How does a small helical protein grip a surface that is greasy in one spot and polar in the next? That is the problem posed by the DUF5648 domain-containing protein from the oyster mushroom, Pleurotus ostreatus. At the chosen site, strand residues V40, Y41, F43 and F79 offer mostly hydrophobic surface. Beside them, a helix presents V59, Q60 and T63, and nearby loops add polar groups such as S58. A good partner must cover the greasy parts without leaving the polar ones unsatisfied.

Target sequence: MKFSLAVVASLFAAAQAASIPPVNETLTNTDPCPRPHTEVYFFRAFNPSRVDHFYTTSVQELTSATHVSGYASEGIQGFIFPSPEASTVPLYRLFHPARTDHFYTTNEAEAISATGLGWNRQGIAGYVLDRPICGSAPLFRLYNAGNVDHFYTTSAAERDNFLRSRLYVDEGIAAFIYV

The binder is a minibinder of 75 residues. Its N-terminal loop and first helix meet the strands and one side of the target's helix, while its second helix and the loop after it cover the rest.

Starting binder sequence: MRIDFGEYIKRDLKEFFKDADKKYSLEEAKKLVDELVEVYLEVFKENGIELTEEDLKEIEEAVEEFLREYERKKR

Everything here, structures and outcomes alike, is computed by a model; nothing has been measured. Each variant is built on the running best, and its changes are kept only if it is predicted to bind better.

Does I3→V/N47→G favour binding or disfavour it? It is predicted to disfavour it, and by a large margin. In the running best, the binder's I3, in the N-terminal loop, sits against the target's E39, V40, Y41 and F79. N47, in helix 2, touches F43 and hydrogen-bonds to S73. The model finds no settled arrangement for the variant, so its contacts can't be compared. Valine is smaller than isoleucine and glycine has no side chain, so lost contact surface is a likely cause, but the two changes can't be separated.

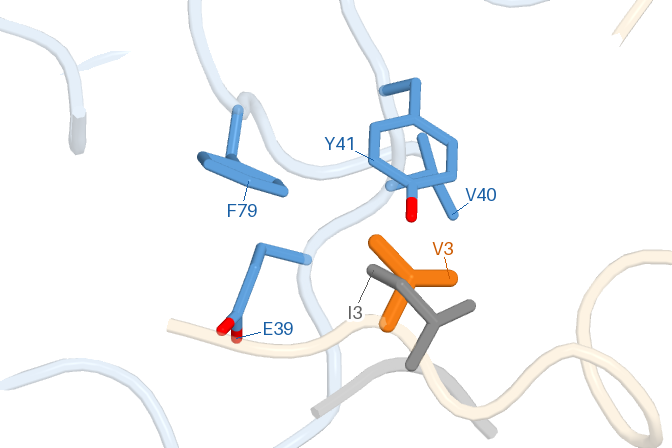
Close-up of I3→V beside the target's E39, V40, Y41 and F79, with the old side chain gray, the new one orange and the target's residues blue. These views use one predicted model apiece and draw its polar contacts as dashes; the text follows the consensus of the predictions, so the two can differ.

Is it correct to say that the V43→N variant outperforms the running best in binding the target? Incorrect; it is predicted to underperform. V43, in the binder's helix 2, rests on the target's V59. N43 still does, and adds a hydrogen bond to T63, while the binder's D12 loses its contact with Q60. The new bond evidently doesn't pay its way, perhaps because a polar amide is a poor match for greasy V59.

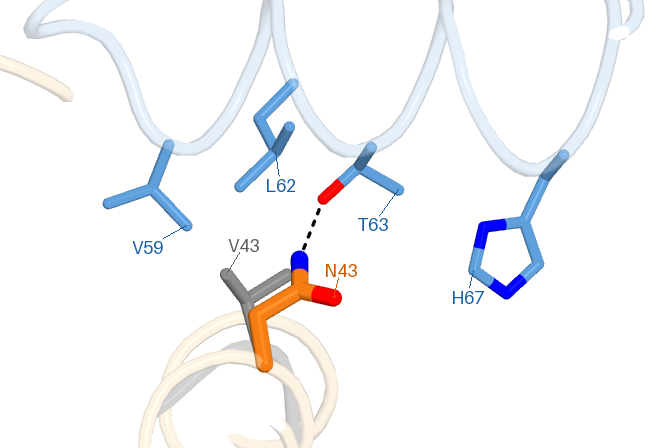
Close-up of V43→N, with the target's V59, L62, T63 and H67.

Is it true, as my colleague thinks, that the V39→P/I49→M variant binds the target more poorly than the running best? Yes, your colleague is right, and the predicted loss is large. V39, in the binder's helix 2, touches the target's T63; I49, in the loop that follows, fills a space among Y41, F43 and I76. With both changed, the model no longer commits to a pose. Proline tends to disrupt helices, which may be part of the trouble, but the pair leaves the blame undivided.

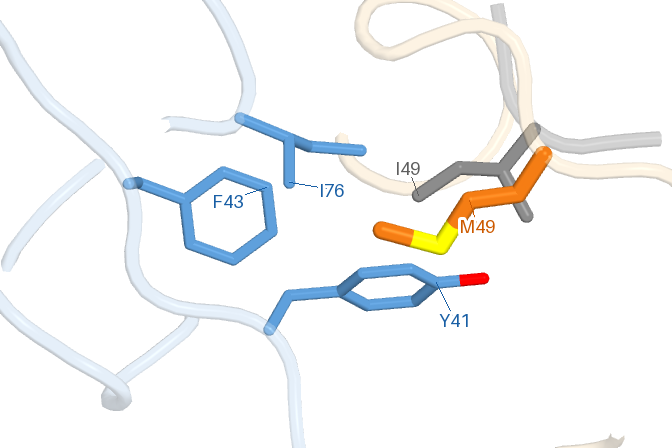
Close-up of I49→M laid onto the earlier design's pose, near the target's Y41, F43 and I76.

Is the D12→T/F16→Q variant a stronger binder than the running best? No, it is predicted to be weaker. Both residues lie on the binder's helix 1 and touch the target's Q60. T12 loses that contact, while Q16 keeps it and adds a hydrogen bond. Elsewhere, the binder's Y8 loses Y41, V39 loses T63, and F44 trades V59 for F43. One extra hydrogen bond seems not to make up for the contacts lost, though which change does the harm is unclear.

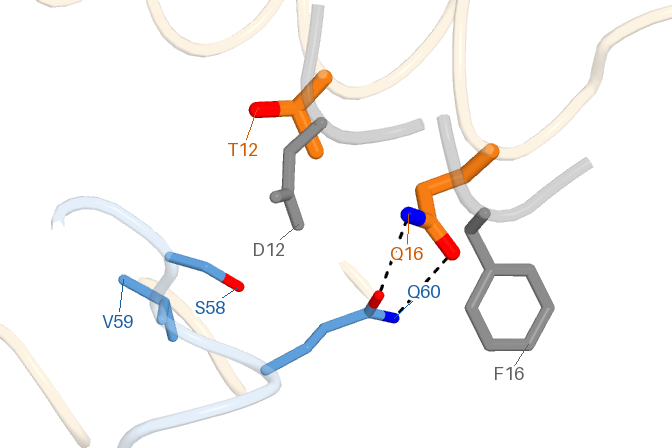
Close-up of D12→T/F16→Q, with the target's S58, V59 and Q60.

Does I49→F favour binding or disfavour it? The prediction is that it strongly disfavours it. This is the loop residue that nestles against the target's Y41, F43 and I76, now changed on its own. The model has no dependable placement for F49. Phenylalanine is just as greasy as isoleucine but bulkier and flat, so the likely problem is fit, not polarity.

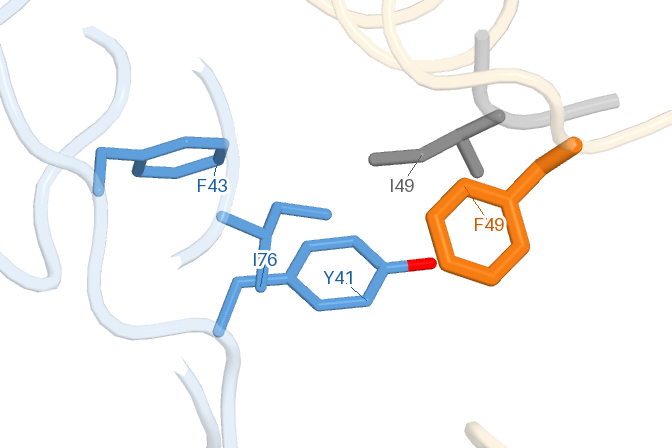
Close-up of I49→F, with the target's Y41, F43 and I76.

Is it correct to say that the R2→K variant outperforms the running best? Incorrect; predicted performance is on par. R2, in the binder's N-terminal loop, hydrogen-bonds to the target's H37 through its backbone, which a side-chain swap can leave intact. K2 keeps that bond and also rests against H37. Both side chains are long and positively charged, so a near-tie is unsurprising. The change is not carried forward.

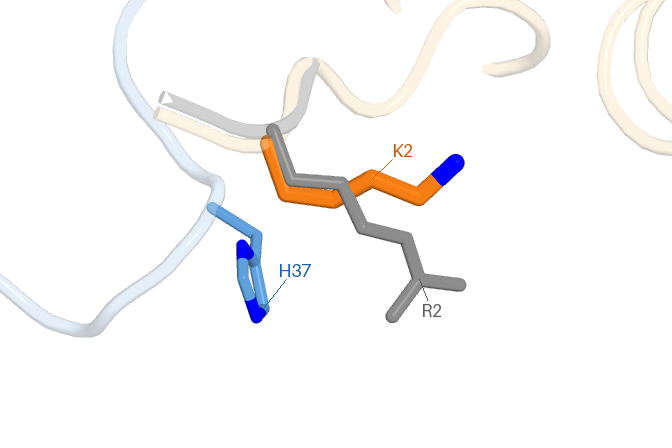
Close-up of R2→K beside the target's H37.

Is it true, as my colleague believes, that the F44→V variant binds more poorly than the running best? Yes, and by a wide predicted margin. F44, on the binder's helix 2, lies against the target's V59. With V44, the modelled interface loses its definition. Valine is still hydrophobic, but it is much smaller and lacks the aromatic ring, so it probably covers too little of this surface.

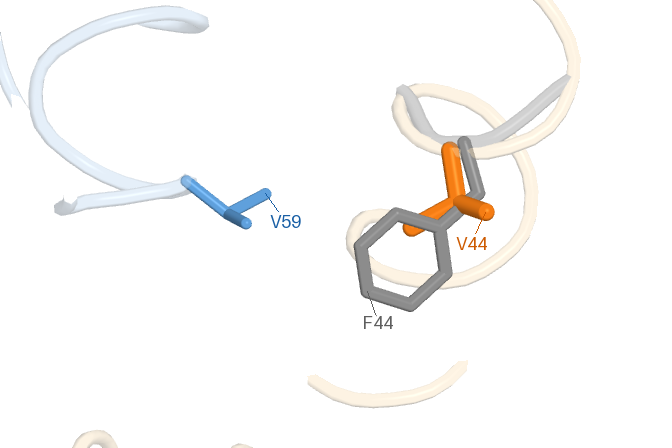
Close-up of F44→V laid onto the earlier design's pose, near the target's V59.

Is the D4→Y variant a stronger binder than the running best? No, the model expects it to be weaker. D4, in the binder's N-terminal loop, only grazes the target's H37, whereas Y4 lies firmly against it. A contact is gained, then, and yet the prediction worsens. The listed contacts don't explain why; they do show that more touching is not the same as better binding.

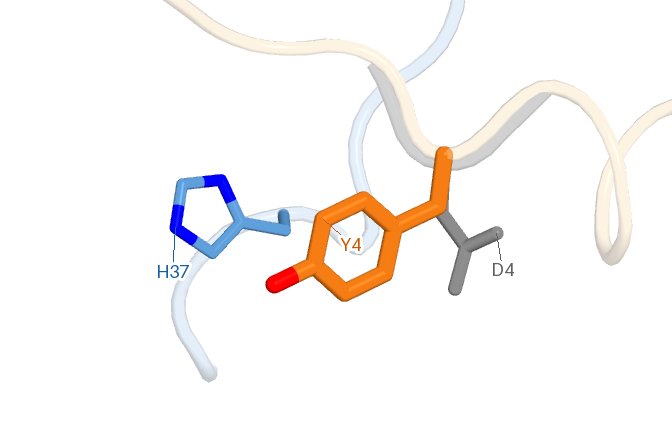
Close-up of D4→Y beside the target's H37, with the old binder laid onto the new pose.

Does Y40→L favour binding or disfavour it? It is predicted to disfavour it, and heavily. Y40, in the binder's helix 2, covers the target's V59 and Q60. Put leucine there and the model can't place the binder with confidence. Leucine is greasy enough for V59, but it has neither the flat ring nor the hydroxyl of tyrosine, and one or both may matter here.

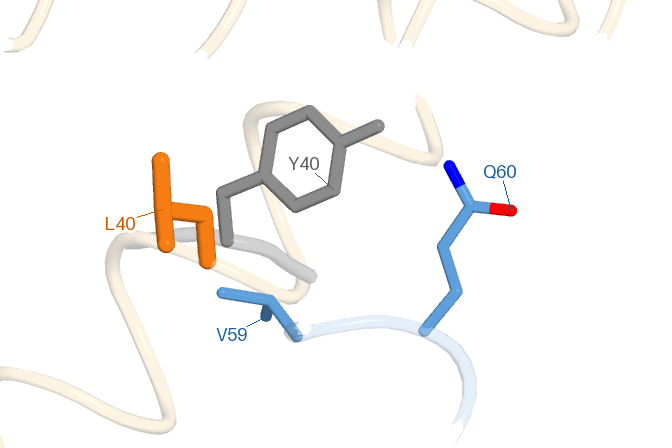
Close-up of Y40→L laid onto the earlier design's pose, near the target's V59 and Q60.

Is it correct to say that the D12→Y variant outperforms the running best? Incorrect; it is predicted to underperform. Y12 still touches the target's Q60, as D12 does. Around it, the binder's V43 gains F43 and N47 gains a hydrogen bond to the backbone of G75, but F16 loses Q60 and F44 loses V59. Tyrosine is larger than aspartate and carries no negative charge; either difference could underlie the loss.

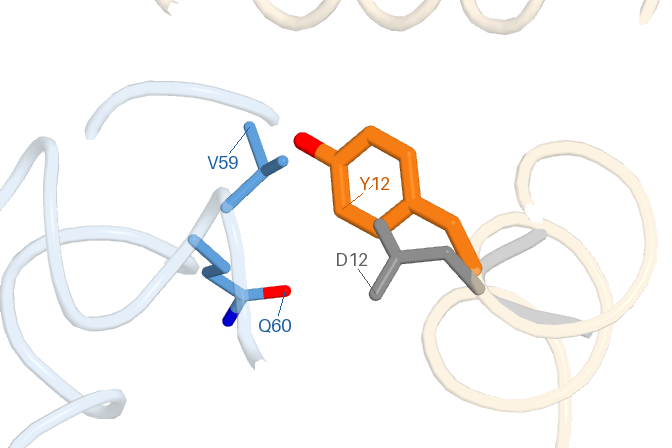
Close-up of D12→Y with the target's V59 and Q60, the old binder laid onto the new pose.

Is it true, as my colleague suspects, that the F16→W/E46→G variant binds more poorly than the running best? Yes, your colleague's view matches the prediction. W16, on the binder's helix 1, keeps F16's contact with the target's Q60. On helix 2, E46 merely brushes H67, and G46 reaches nothing. The binder's Y8 also loses Y41, and D12 loses Q60. The larger ring may push its neighbours out of place, or glycine may loosen the helix; this pair can't tell us which.

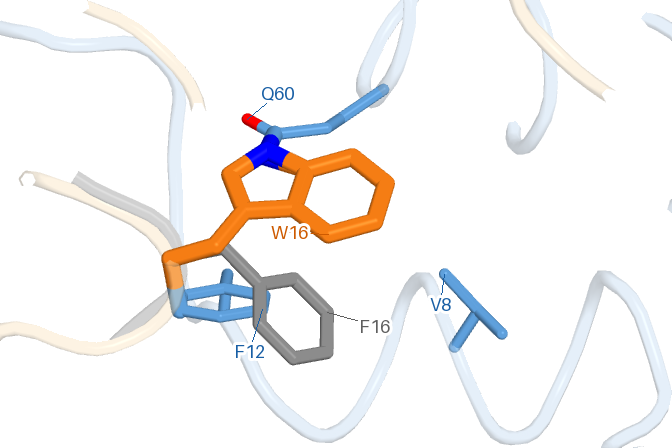
Close-up of F16→W near the target's Q60, with the old binder laid onto the new pose.

Is the Y40→W variant a stronger binder than the running best? Yes, it is predicted to be stronger, and W40 is carried forward. Where Y40 touches both V59 and Q60 of the target, W40 is listed against V59 alone. The gain therefore doesn't come from a longer list of contacts. Tryptophan's larger aromatic surface, well suited to a greasy partner like V59, is a reasonable explanation.

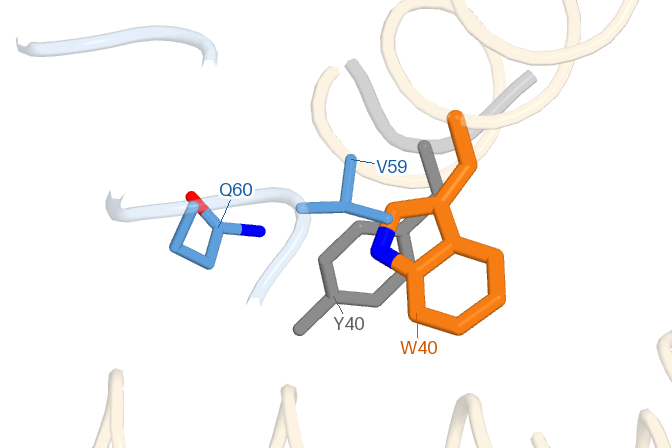
Close-up of Y40→W, with the target's V59 and Q60.

Does F5→Q/V39→Q favour binding or disfavour it? The model says it favours it, and both glutamines join the running best. On the binder's helix 1, F5 lies against the target's Y41; Q5 hydrogen-bonds to it instead. On helix 2, V39's contact with T63 shrinks to a light touch in Q39. Meanwhile, the binder's D12 gains a hydrogen bond to Q60, and N47 gains one to the backbone of G75. Polar side chains may suit these polar partners better, but the pair shares the credit.

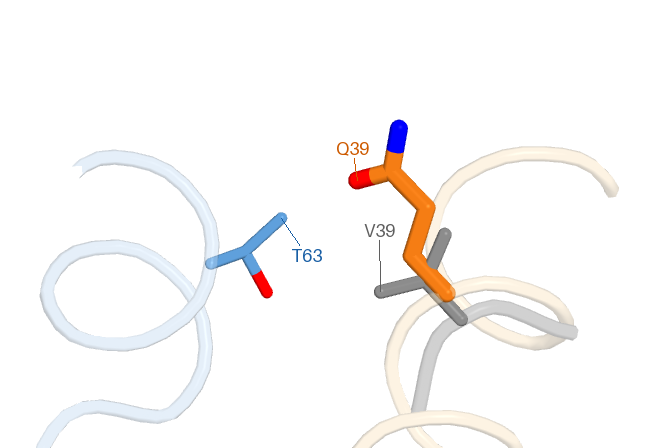
Close-up of V39→Q beside the target's T63.

Is it correct to say that the R2→K/I3→L variant outperforms the running best? Incorrect; it is predicted to fall far short. K2 still only skims the target's H37. L3 keeps E39, Y41 and F79 but loses V40. The binder's N47 gains a hydrogen bond to S73, while D12 loses its packing on Q60. Since R2→K alone made little difference in an earlier background, suspicion falls on I3→L. Leucine has the same size as isoleucine but branches differently, so shape may be what counts.

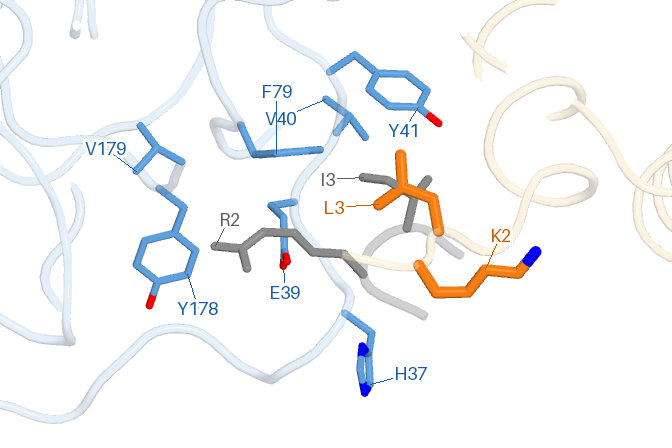
Close-up of R2→K/I3→L, with the target's H37, E39, V40, Y41 and F79 among the residues drawn.

Is it true, as my colleague holds, that the R2→L/E46→Q variant binds more poorly than the running best? Yes, much more poorly, according to the prediction. L2 rests on the target's H37 and hydrogen-bonds to it through its backbone, and the binder's D12 gains a hydrogen bond to the backbone of V59. Against that, I3 loses E39, and Q46 drops the slight touch E46 had on S73. Each change removes a charge, which may cost more than the new contacts return, but the two effects can't be separated.

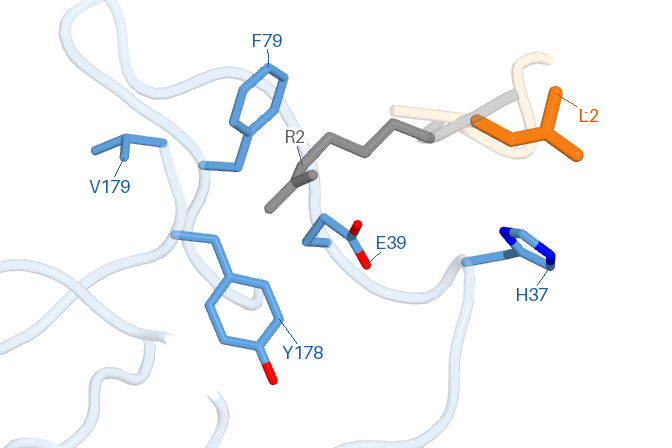
Close-up of R2→L, with the target's H37, E39, F79, Y178 and V179.

Is the E46→H variant a stronger binder than the running best? No, it is predicted to be weaker. H46, on the binder's helix 2, loses E46's faint touch on the target's S73, though the binder's N47 gains a hydrogen bond to that same serine. The contacts alone don't account for the result. Loss of glutamate's negative charge is one possible reason.

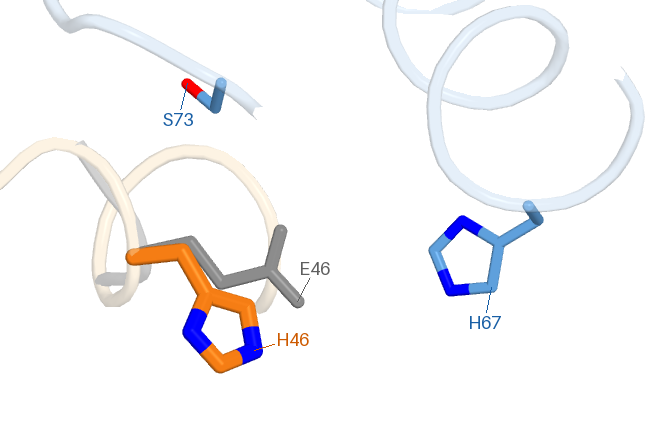
Close-up of E46→H, with the target's H67 and S73.

Does D12→E favour binding or disfavour it? It favours it, by a large predicted margin, and E12 is kept. D12 touches and hydrogen-bonds to the target's Q60. E12 hydrogen-bonds to S58 and to the backbone of V59 and Q60, and also lies against S58 and V59. The binder's Y8 gains a hydrogen bond to the backbone of V59, and W40 now both touches and hydrogen-bonds to Q60; only I3's contact with E39 is lost. Glutamate keeps the negative charge on a longer side chain, which probably helps it reach these groups.

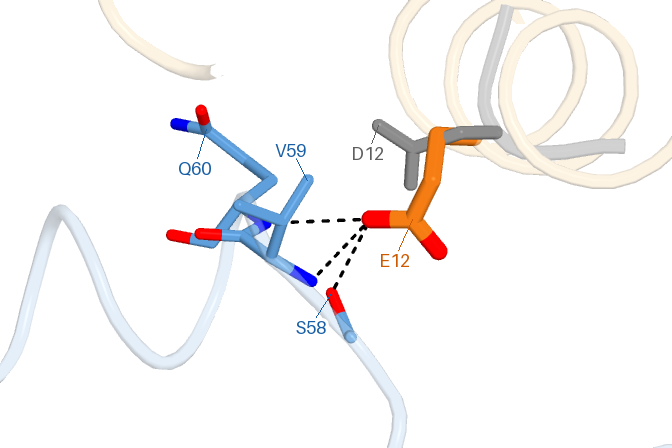
Close-up of D12→E, with the target's S58, V59 and Q60.

This last variant is the overall best, predicted to bind far better than the starting design. It carries F5→Q, D12→E, V39→Q and Y40→W.

Final binder sequence: MRIDQGEYIKRELKEFFKDADKKYSLEEAKKLVDELVEQWLEVFKENGIELTEEDLKEIEEAVEEFLREYERKKR

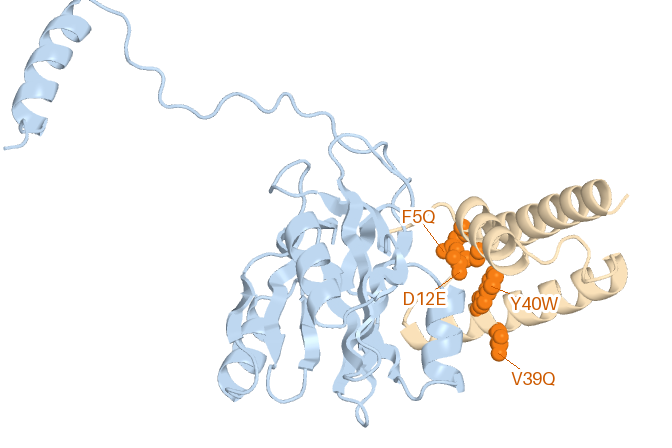
The whole final complex, with the target pale blue, the binder pale orange and the side chains that differ from the start shown as orange spheres.

So what does this target want from a binder? The predictions favour a snug hydrophobic frame with polar groups placed at its edges. At positions 3 and 49, facing the target's strands, they favour isoleucine: phenylalanine fails at 49 by itself, and valine, leucine and methionine appear only in losing pairs. Against V59, they favour a large aromatic at 40, with tryptophan ahead of tyrosine and leucine far behind, phenylalanine at 44 rather than valine, and valine at 43 rather than asparagine.

Position 12 wants a negative charge with reach: glutamate beats aspartate, while tyrosine, and threonine in a pair, do worse. Glutamines at 5 and 39 are favoured together, though their separate worth is unknown, and proline at 39 appears only in a losing pair. Phenylalanine at 16 and asparagine at 47 are best left alone, on the weaker evidence of paired changes.

At the rim, a positive charge at 2 looks sensible, since lysine roughly matches arginine and leucine appears only in a losing pair. Aspartate at 4 and glutamate at 46 are also worth keeping. M1, Y8 and R11 touch the target too but were never varied, so their importance remains open. Above all, the predictions caution against counting contacts: several variants gain a hydrogen bond or a new neighbour and are still expected to bind less well.